# Shaping an antibody against Diphthamide biosynthesis protein 3

The surface this antibody Fv covers on Diphthamide biosynthesis protein 3 centres on a stretch rich in proline and cysteine. Around it lie acidic residues near the N-terminus, an arginine, and a loop carrying serines and a leucine.

Target sequence: MAVFHDEVEIEDFEYDAESGTYSYPCPCGDRFLITREDLENGEEVATCPSCSLILRVIYDQEQFMRDEVIAEPVANKELVKC

Starting antibody: VH: QVQLQESGPGLVKPSETLSLTCTVSGFIDSNSFLHWVRQAPGKGLEWLGVINYKGRAYYNTPFTSRLTISVDTSKNQFSLKLSSVTAADTAVYYCARVEDNRDVHWGQGTLVTVSS VL: EIVLTQSPDFQSVTPKEKVTITCRASQSVGSSLHWYQQKPDQSPKLLIKHASTLESGIPSRFSGSGSGTDFTLTINSLEAEDAATYYCQQIYSLPQTFGQGTKLEIK

Structure prediction before any mutation:
């Protein structure tokens, strides 16, 4: 069972625009990482490259994720009728 | 230069609460973690717990019911309280600061003796 | 909890000899293992971080190697001031843990 070390708001992370990576300090001396792409894909877990600890990332998913209601397929007139 | 100094009473009676303070030269910031470690006389090192600048702490399993670690960033201080002590809690207590560039700094340690 | 077992517990050594101390972890810790030296009445002093990286200011006769579960601290050509107790520490998981220690004495 995965146990989160902490739950941290994305606003508390440091962001590197060049790499697209958010980071937050880890007790082991390294940093937890999560990318902007990860957040856009709905990921909520930041991981540390040096140790086994994980963070739950708290963020506004609408800011980063595609709204499934808005992404409806284009209506097609090929409906079976007549 | 980062320096850490433990302080508190050197003698504590059984069943009472052991209380220590670690004072850090320099600021406690978002990149700082304080660890508490102890060493019973003639024995090895035992990790007690860690805390960050916002007060989020993690305790070693045997201590979860008795140990509290806290931080006061305005005073550059970390604190340890261990309740219901026995002779088994006699040890040198160290604070250690870990920074995100993997620098590690240890205090000098303070001996706490639990005795009637 | 990850248990670290050091070997040997104690070694009496002659100056200029090569000394090898081992640390075995009960499960993989990758390279997330530190080595410390502790002299009587002193705080631990970091020697090697992340299995093999020599800490600034530590003499080059100290080296570390290994990954996963098996780690080695080597002192190449022991000096008299190296008489101390040595500990490994894993920083891979919480709680962090230390080995039981290896005491080196000078003959």
């Amino acid at each position: 069972m995965a146990v989160f070390h902490d739950e941290v708001e994305i606003e508390d992370f440091e962001y590197d625009a060049e790499s697209g990576t958010y980071s937050y300090p880890c007790p082991c001396g390294d940093r937890f990482l999560i990318t902007r792409e990860d957040l856009e894909n709905g990921e909520e877990v930041a991981t540390c490259p040096s140790c086994s600890l994980i963070l739950r990332v708290i963020y506004d998913q609408e800011q980063f994720m595609r709204d499934e209601v808005i992404a409806e397929p284009v209506a097609n007139k090929e409906l079976v009728k007549c | 230069q980062v320096q850490l100094q433990e302080s508190g009473p050197g003698l504590v009676k059984p069943s009472e609460t052991l209380s220590l303070t670690c004072t850090v030269s320099g600021f406690i910031d978002s990149n700082s973690f304080l660890h508490w470690v102890r060493q019973a006389p003639g024995k090895g090192l035992e990790w007690l717990g860690v805390i960050n600048y916002k007060g989020r702490a993690y305790y070693n399993t045997p201590f979860t019911s008795r140990l509290t670690i806290s931080v006061d960033t305005s005073k550059n201080q970390f604190s340890l309280k261990l309740s219901s002590v026995t002779a088994a809690d006699t040890a040198v207590y160290y604070c250690a600061r870990v920074e995100d560039n993997r620098d590690v700094h240890w205090g000098q340690g303070t001996l706490v003796t639990v005795s009637s | 909890e990850i248990v670290l077992t050091q070997s040997p517990d104690f070694q009496s050594v002659t100056p200029k000899e090569k000394v090898t101390i081992t640390c075995r972890a009960s499960q993989s810790v990758g390279s997330s293992l530190h080595w410390y030296q502790q002299k009587p009445d002193q705080s631990p002093k970091l020697l090697i971080k992340h299995a093999s990286t020599l800490e600034s200011g530590i003499p080059s006769r100290f080296s570390g190697s290994g990954s996963g579960t098996d780690f080695t601290l080597t002192i190449n050509s022991l000096e008299a001031e190296d008489a101390a107790t040595y500990y490994c520490q894993q920083i891979y998981s919480l709680p962090q843990t230390f080995g039981q220690g290896t005491k080196l004495e000078i003959k």

Antibody residues are marked VH or VL, and numbering runs sequentially along each chain. All structures and binding effects here are computed, and only experiments could confirm them. Each variant is built on the running best, initially the starting antibody, and compared with it.

## CDR-L3 and CDR-H1

Q: What does VL Y92F, which removes a hydroxyl from CDR-L3, do to binding?

A: Predicted binding is essentially unchanged, and tyrosine stays. Either ring rests against target C51 and S52, and the hydrogen bonds to S52 persist because they come from the antibody's backbone. The hydroxyl appears to add little.

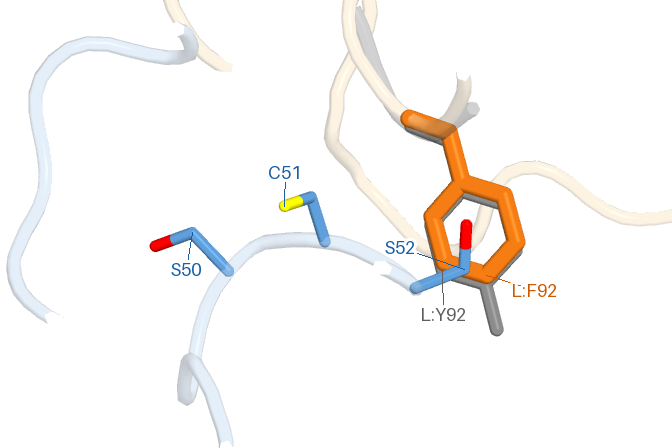
VL Y92F beside target S50, C51 and S52, with the old side chain gray, the new one orange and target residues blue. These views use one predicted model apiece and draw its polar contacts as dashes; the text follows the consensus of the predictions, so the two can differ.

Q: How does VH S32Y, a large ring in place of a small CDR-H1 side chain, fare?

A: It is predicted to strengthen binding and becomes the running best. Neither serine nor tyrosine makes a lasting contact with the target, so the contacts do not explain the gain. An influence on loop shape is one possibility.

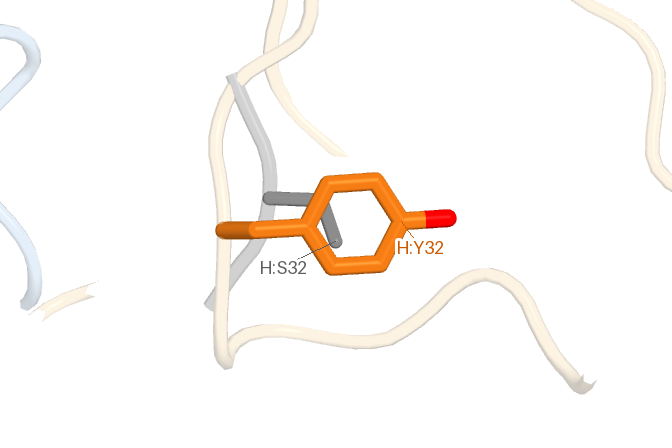
VH S32Y, with no target residue near enough to draw.

Q: What follows when threonine enters both loops, in VH F33T/VL I91T?

A: Predicted affinity rises sharply, and both changes are carried forward. VH F33 lies against target P25, C26 and P27, while the smaller threonine keeps just the prolines. VL T91 meets target C28 as isoleucine does.

Elsewhere, VH S30 gains hydrogen bonds to target E14 and R31. VH R102 loses its salt bridge to target D30 and its hydrogen bond to S50, and VH R56 loses its packing against target D6. Smaller side chains may let the loops settle differently, but neither change can be credited alone.

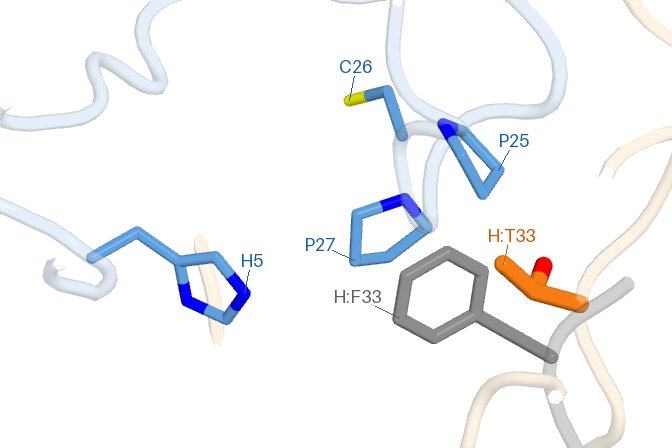
VH F33T with target H5, P25, C26 and P27.

## The CDR3 loops

Q: Does removing a negative charge from CDR-H3 with VH D100N matter?

A: Predicted binding stays about level, so aspartate remains. In the starting antibody it forms a salt bridge with target R31, but in the running best it only grazes target G29, as does asparagine. In this pose the charge seems to have little to do.

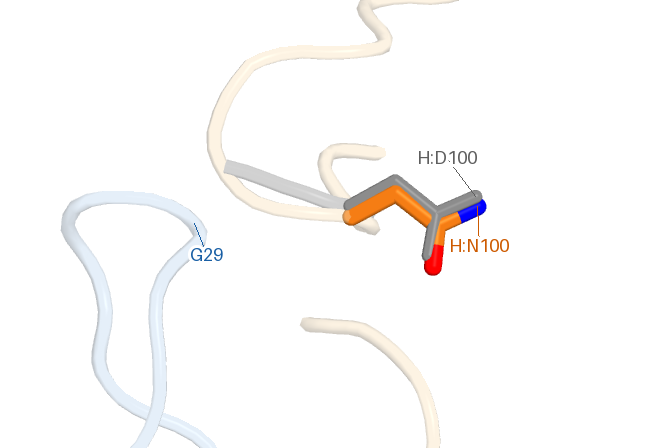
VH D100N next to target G29.

Q: And what of VL L94G, which removes a side chain from CDR-L3?

A: Predicted binding is much weaker, and leucine is kept. It nestles against target H5, P27 and L53, joining separate stretches of the target chain. The glycine variant cannot be placed reliably on the target, plausibly because it gives up that nonpolar surface and makes the loop more flexible.

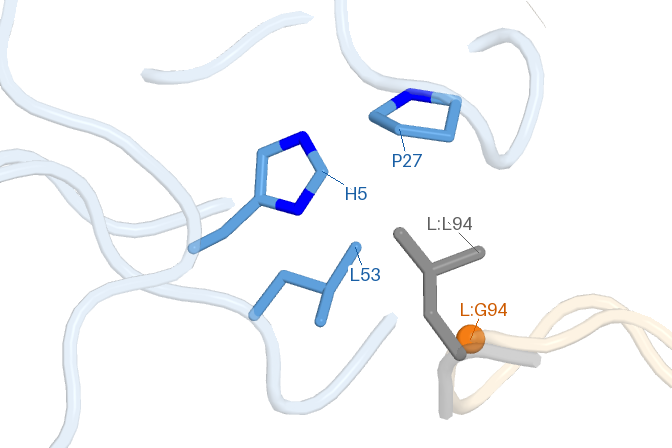
VL L94G laid onto the earlier design's pose, with target H5, P27 and L53.

## CDR-H2 and CDR-L3

Q: Suppose CDR-H2 trades a charge for an aromatic ring, with VH R56W?

A: This is expected to hurt considerably, so arginine stays. Its salt bridge with target D6 gives way to tryptophan packing against H5 and D6, with hydrogen bonds to D6 and the H5 backbone. VH Y53 gains contact with target Y24, but VH Y58 and VL L94 both lose target H5. The new contacts apparently cannot repay the lost charge pair and the disturbed neighbours.

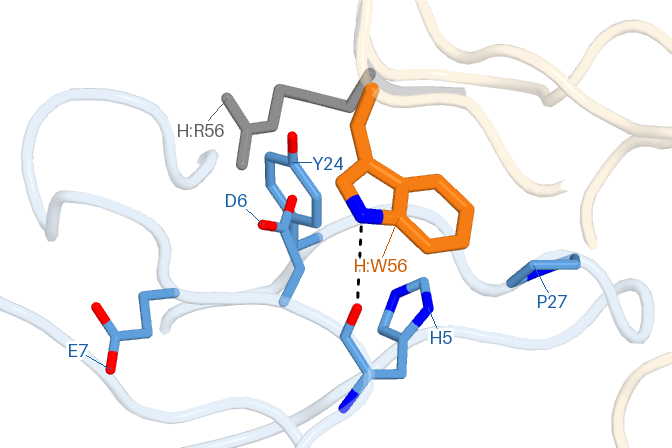
VH R56W among target H5, D6, E7, Y24 and P27.

Q: How does VH K54R, one positive residue for another in the same loop, compare?

A: Predicted affinity falls steeply, and lysine is retained. Both residues lie against D12, in a target helix, and form a salt bridge with it; arginine also reaches target Y24. These contacts do not account for the loss, though the broader guanidinium group may fit less comfortably.

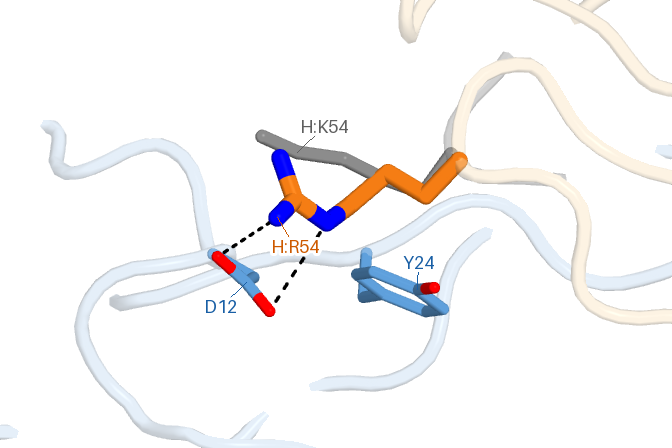
VH K54R with target D12 and Y24.

Q: What happens when VH Y58Q replaces a CDR-H2 ring with an amide?

A: Predicted binding is greatly reduced, and the change is dropped. Tyrosine leans against target H5, whereas the glycine-free but ringless replacement yields no dependable binding pose. A flexible glutamine probably offers histidine a poorer resting surface than a flat ring does.

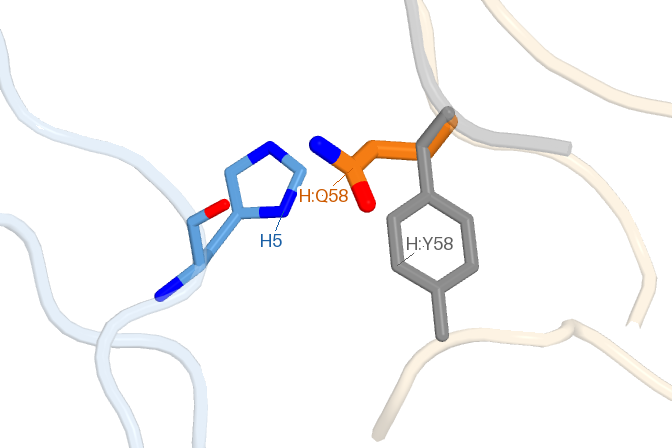
VH Y58Q overlaid on the earlier design's pose, beside target H5.

Q: Back in CDR-L3, what is the effect of VL T91W?

A: It is predicted to weaken binding severely, so threonine stays. Threonine fits against target C28, and with tryptophan the placement of the antibody becomes uncertain. Since isoleucine also makes this contact, the site seems to accept a compact branched side chain but to lack room for an indole.

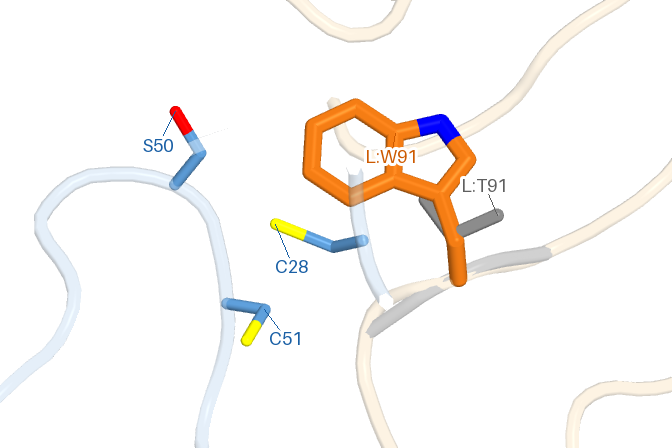
VL T91W laid onto the earlier design's pose, with target C28, S50 and C51.

Q: How does a different ring in CDR-H2, VH Y58H, perform?

A: Predicted binding is far weaker, and tyrosine keeps its place. The pose shifts: histidine hydrogen-bonds to target D38 instead of resting against H5, and VH S30 loses its links to target E14 and R31. Together with the glutamine result, this suggests that the position needs something tyrosine supplies, perhaps its larger aromatic face.

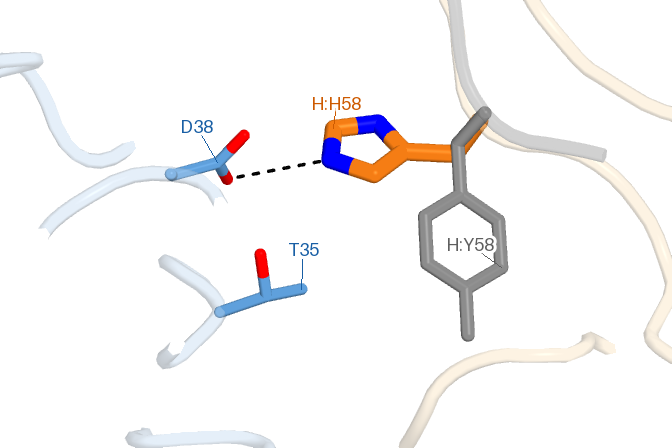
VH Y58H with target T35 and D38, the old antibody laid onto the new pose.

## CDR-H1, CDR-H2 and the light-chain loops

Q: What does VH Y32R do by bringing a positive charge into CDR-H1?

A: Predicted affinity hardly moves, and tyrosine is kept. Both side chains merely brush target P25, although the variant loses a backbone hydrogen bond between VH N101 and target G29. Arginine's similar showing suggests that the earlier gain over serine does not require an aromatic ring.

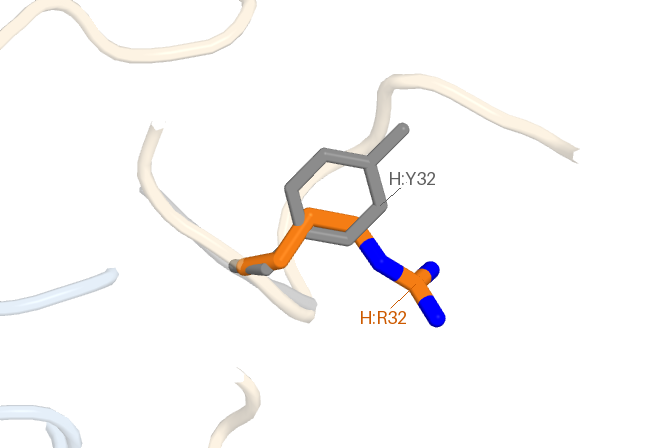
VH Y32R, with no target residue within drawing distance.

Q: What comes of pairing two chemically modest changes in CDR-H1 and CDR-H2, VH T33V/VH R56K?

A: Predicted affinity drops a long way, and neither is adopted. Valine, with a methyl where threonine has a hydroxyl, holds target P27 but loses P25. Lysine preserves the salt bridge to target D6 and also lies against it.

The surroundings rearrange too. VH H35 loses target P27, VL T91 loses C28, and VH N101 loses its backbone bond to G29, while VH Y58 and VH V98 gain contacts. A looser hold on the central stretch may be responsible, but the cost cannot be assigned to either change.

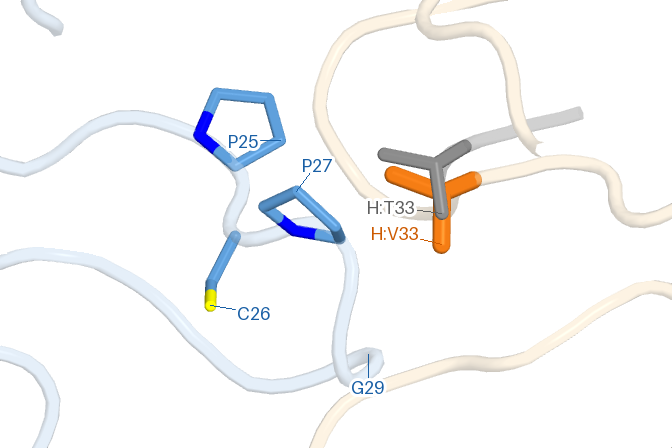
VH T33V with target P25, C26, P27 and G29.

Q: Where do smaller nonpolar side chains in CDR-H2 and CDR-L3 lead, in VH Y53L/VL L94V?

A: The pair is expected to hurt badly, and the running best stands. VH Y53 hydrogen-bonds to the backbone of target D12 and covers P25, while VL L94 touches target H5, P27 and L53. No trustworthy pose emerges for the variant. Leucine cannot make tyrosine's hydrogen bond and valine has a shorter reach than leucine, so either or both could matter.

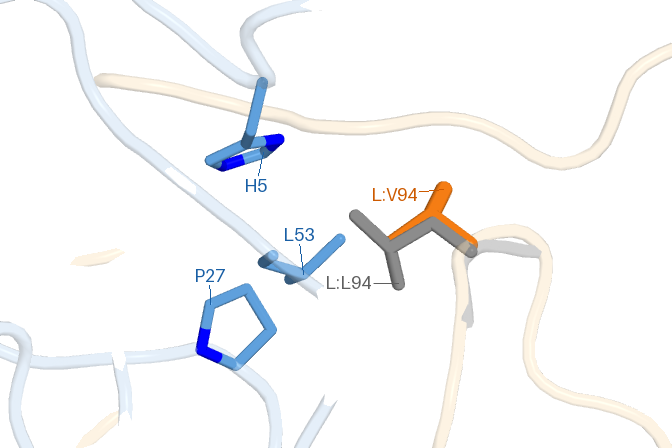
VL L94V overlaid on the earlier design's pose, with target H5, P27 and L53.

Q: How does CDR-L1 respond to VL S32E?

A: Predicted binding is much reduced, so serine remains. It hydrogen-bonds to the backbone of target S50, and the glutamate variant finds no well-defined position on the target. Glutamate is longer and, when charged, cannot donate a side-chain hydrogen bond. Its charge may also be unwelcome on this acidic protein.

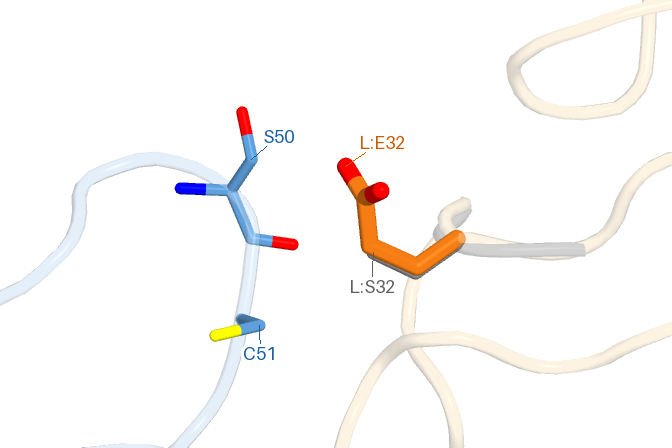
VL S32E laid onto the earlier design's pose, beside target S50 and C51.

## The heavy-chain side of the interface

Q: What if CDR-H2 takes a neutral amide, with VH R56N?

A: Predicted affinity falls heavily, and the variant is set aside. Arginine pairs with target D6, but with asparagine the complex cannot be modelled reliably. An amide can form hydrogen bonds, yet it lacks the reach and charge that probably matter here.

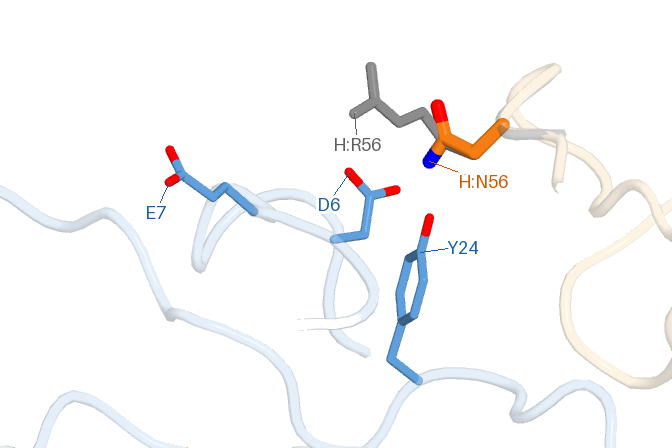
VH R56N overlaid on the earlier design's pose, with target D6, E7 and Y24.

Q: And a short, branched side chain at that position, VH R56T?

A: Predicted binding is again far weaker, leaving arginine in place. Threonine cannot form the salt bridge to target D6, and its variant has no convincing pose. All the neutral replacements fare poorly, which points to charge. Whether lysine could serve is unresolved, because it appears only alongside another change.

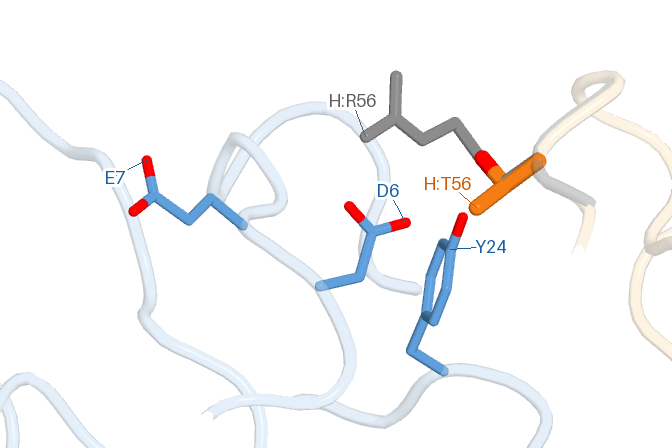
VH R56T laid onto the earlier design's pose, with target D6, E7 and Y24.

Q: What does enlarging a CDR-H2 ring with VH Y53W bring?

A: Predicted binding is improved, and this variant becomes the running best. Tryptophan keeps the contact with target P25 and extends over Y24, giving up tyrosine's hydrogen bond to the D12 backbone. VH S30 also loses its hold on target E14. Broader packing against the target strand seems to outweigh these polar losses.

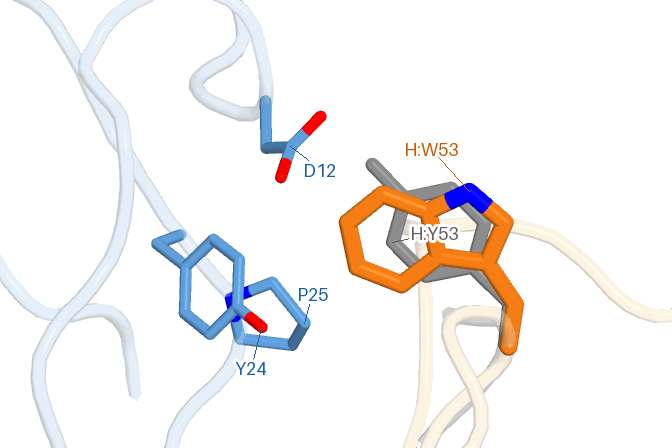
VH Y53W with target D12, Y24 and P25.

Q: How does VH H35V, a small nonpolar side chain in place of a CDR-H1 ring, turn out?

A: It is predicted to weaken binding greatly, so histidine stays. Histidine sits against target P27, whereas valine makes no steady contact, and VH T33 loses P27 as well. Histidine may both cover the proline and help hold its neighbour against it.

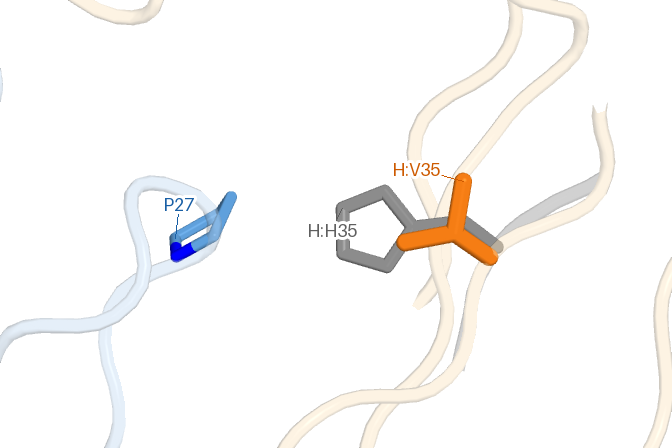
VH H35V beside target P27.

## The whole interface

The best design overall carries VH S32Y/VH F33T/VH Y53W/VL I91T. Its predicted binding is far stronger than that of the starting antibody, and its interface is modelled with confidence.

Final antibody: VH: QVQLQESGPGLVKPSETLSLTCTVSGFIDSNYTLHWVRQAPGKGLEWLGVINWKGRAYYNTPFTSRLTISVDTSKNQFSLKLSSVTAADTAVYYCARVEDNRDVHWGQGTLVTVSS VL: EIVLTQSPDFQSVTPKEKVTITCRASQSVGSSLHWYQQKPDQSPKLLIKHASTLESGIPSRFSGSGSGTDFTLTINSLEAEDAATYYCQQTYSLPQTFGQGTKLEIK

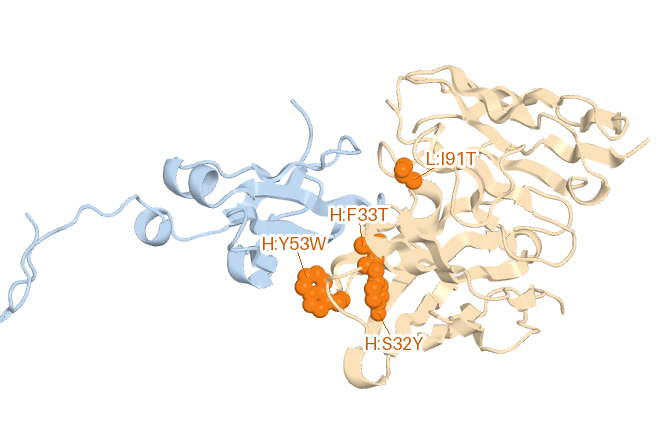
The whole final complex, with the target pale blue, the antibody pale orange and side chains that differ from the start as orange spheres.

The predictions favor a close fit around target Y24 to C28. A broad aromatic at VH 53 covers Y24 and P25, while VH T33, VH H35, VH V50 and VL L94 surround P27, the leucine also reaching target L53. Compact threonines at VH 33 and VL 91 are favored as a pair.

Around that centre, the predictions favor lysine at VH 54 for target D12, arginine at VH 56 for D6, tyrosine at VH 58 for H5, and serine at VL 32 for the S50 backbone. There is more freedom at VL 92, where tyrosine or phenylalanine serves, and at VH 32, where tyrosine or arginine does. VH D100 pairs with target R31 again in the final model, so its earlier tolerance of asparagine may not carry over.

The changes to avoid, by these predictions, are shrinking VH H35 or VL L94, putting a bulky ring at VL 91 or glutamate at VL 32, neutralizing VH R56, and giving VH 58 a smaller polar side chain. Even a swap that keeps the charge and adds a contact, as VH K54R does, can sharply lower predicted affinity.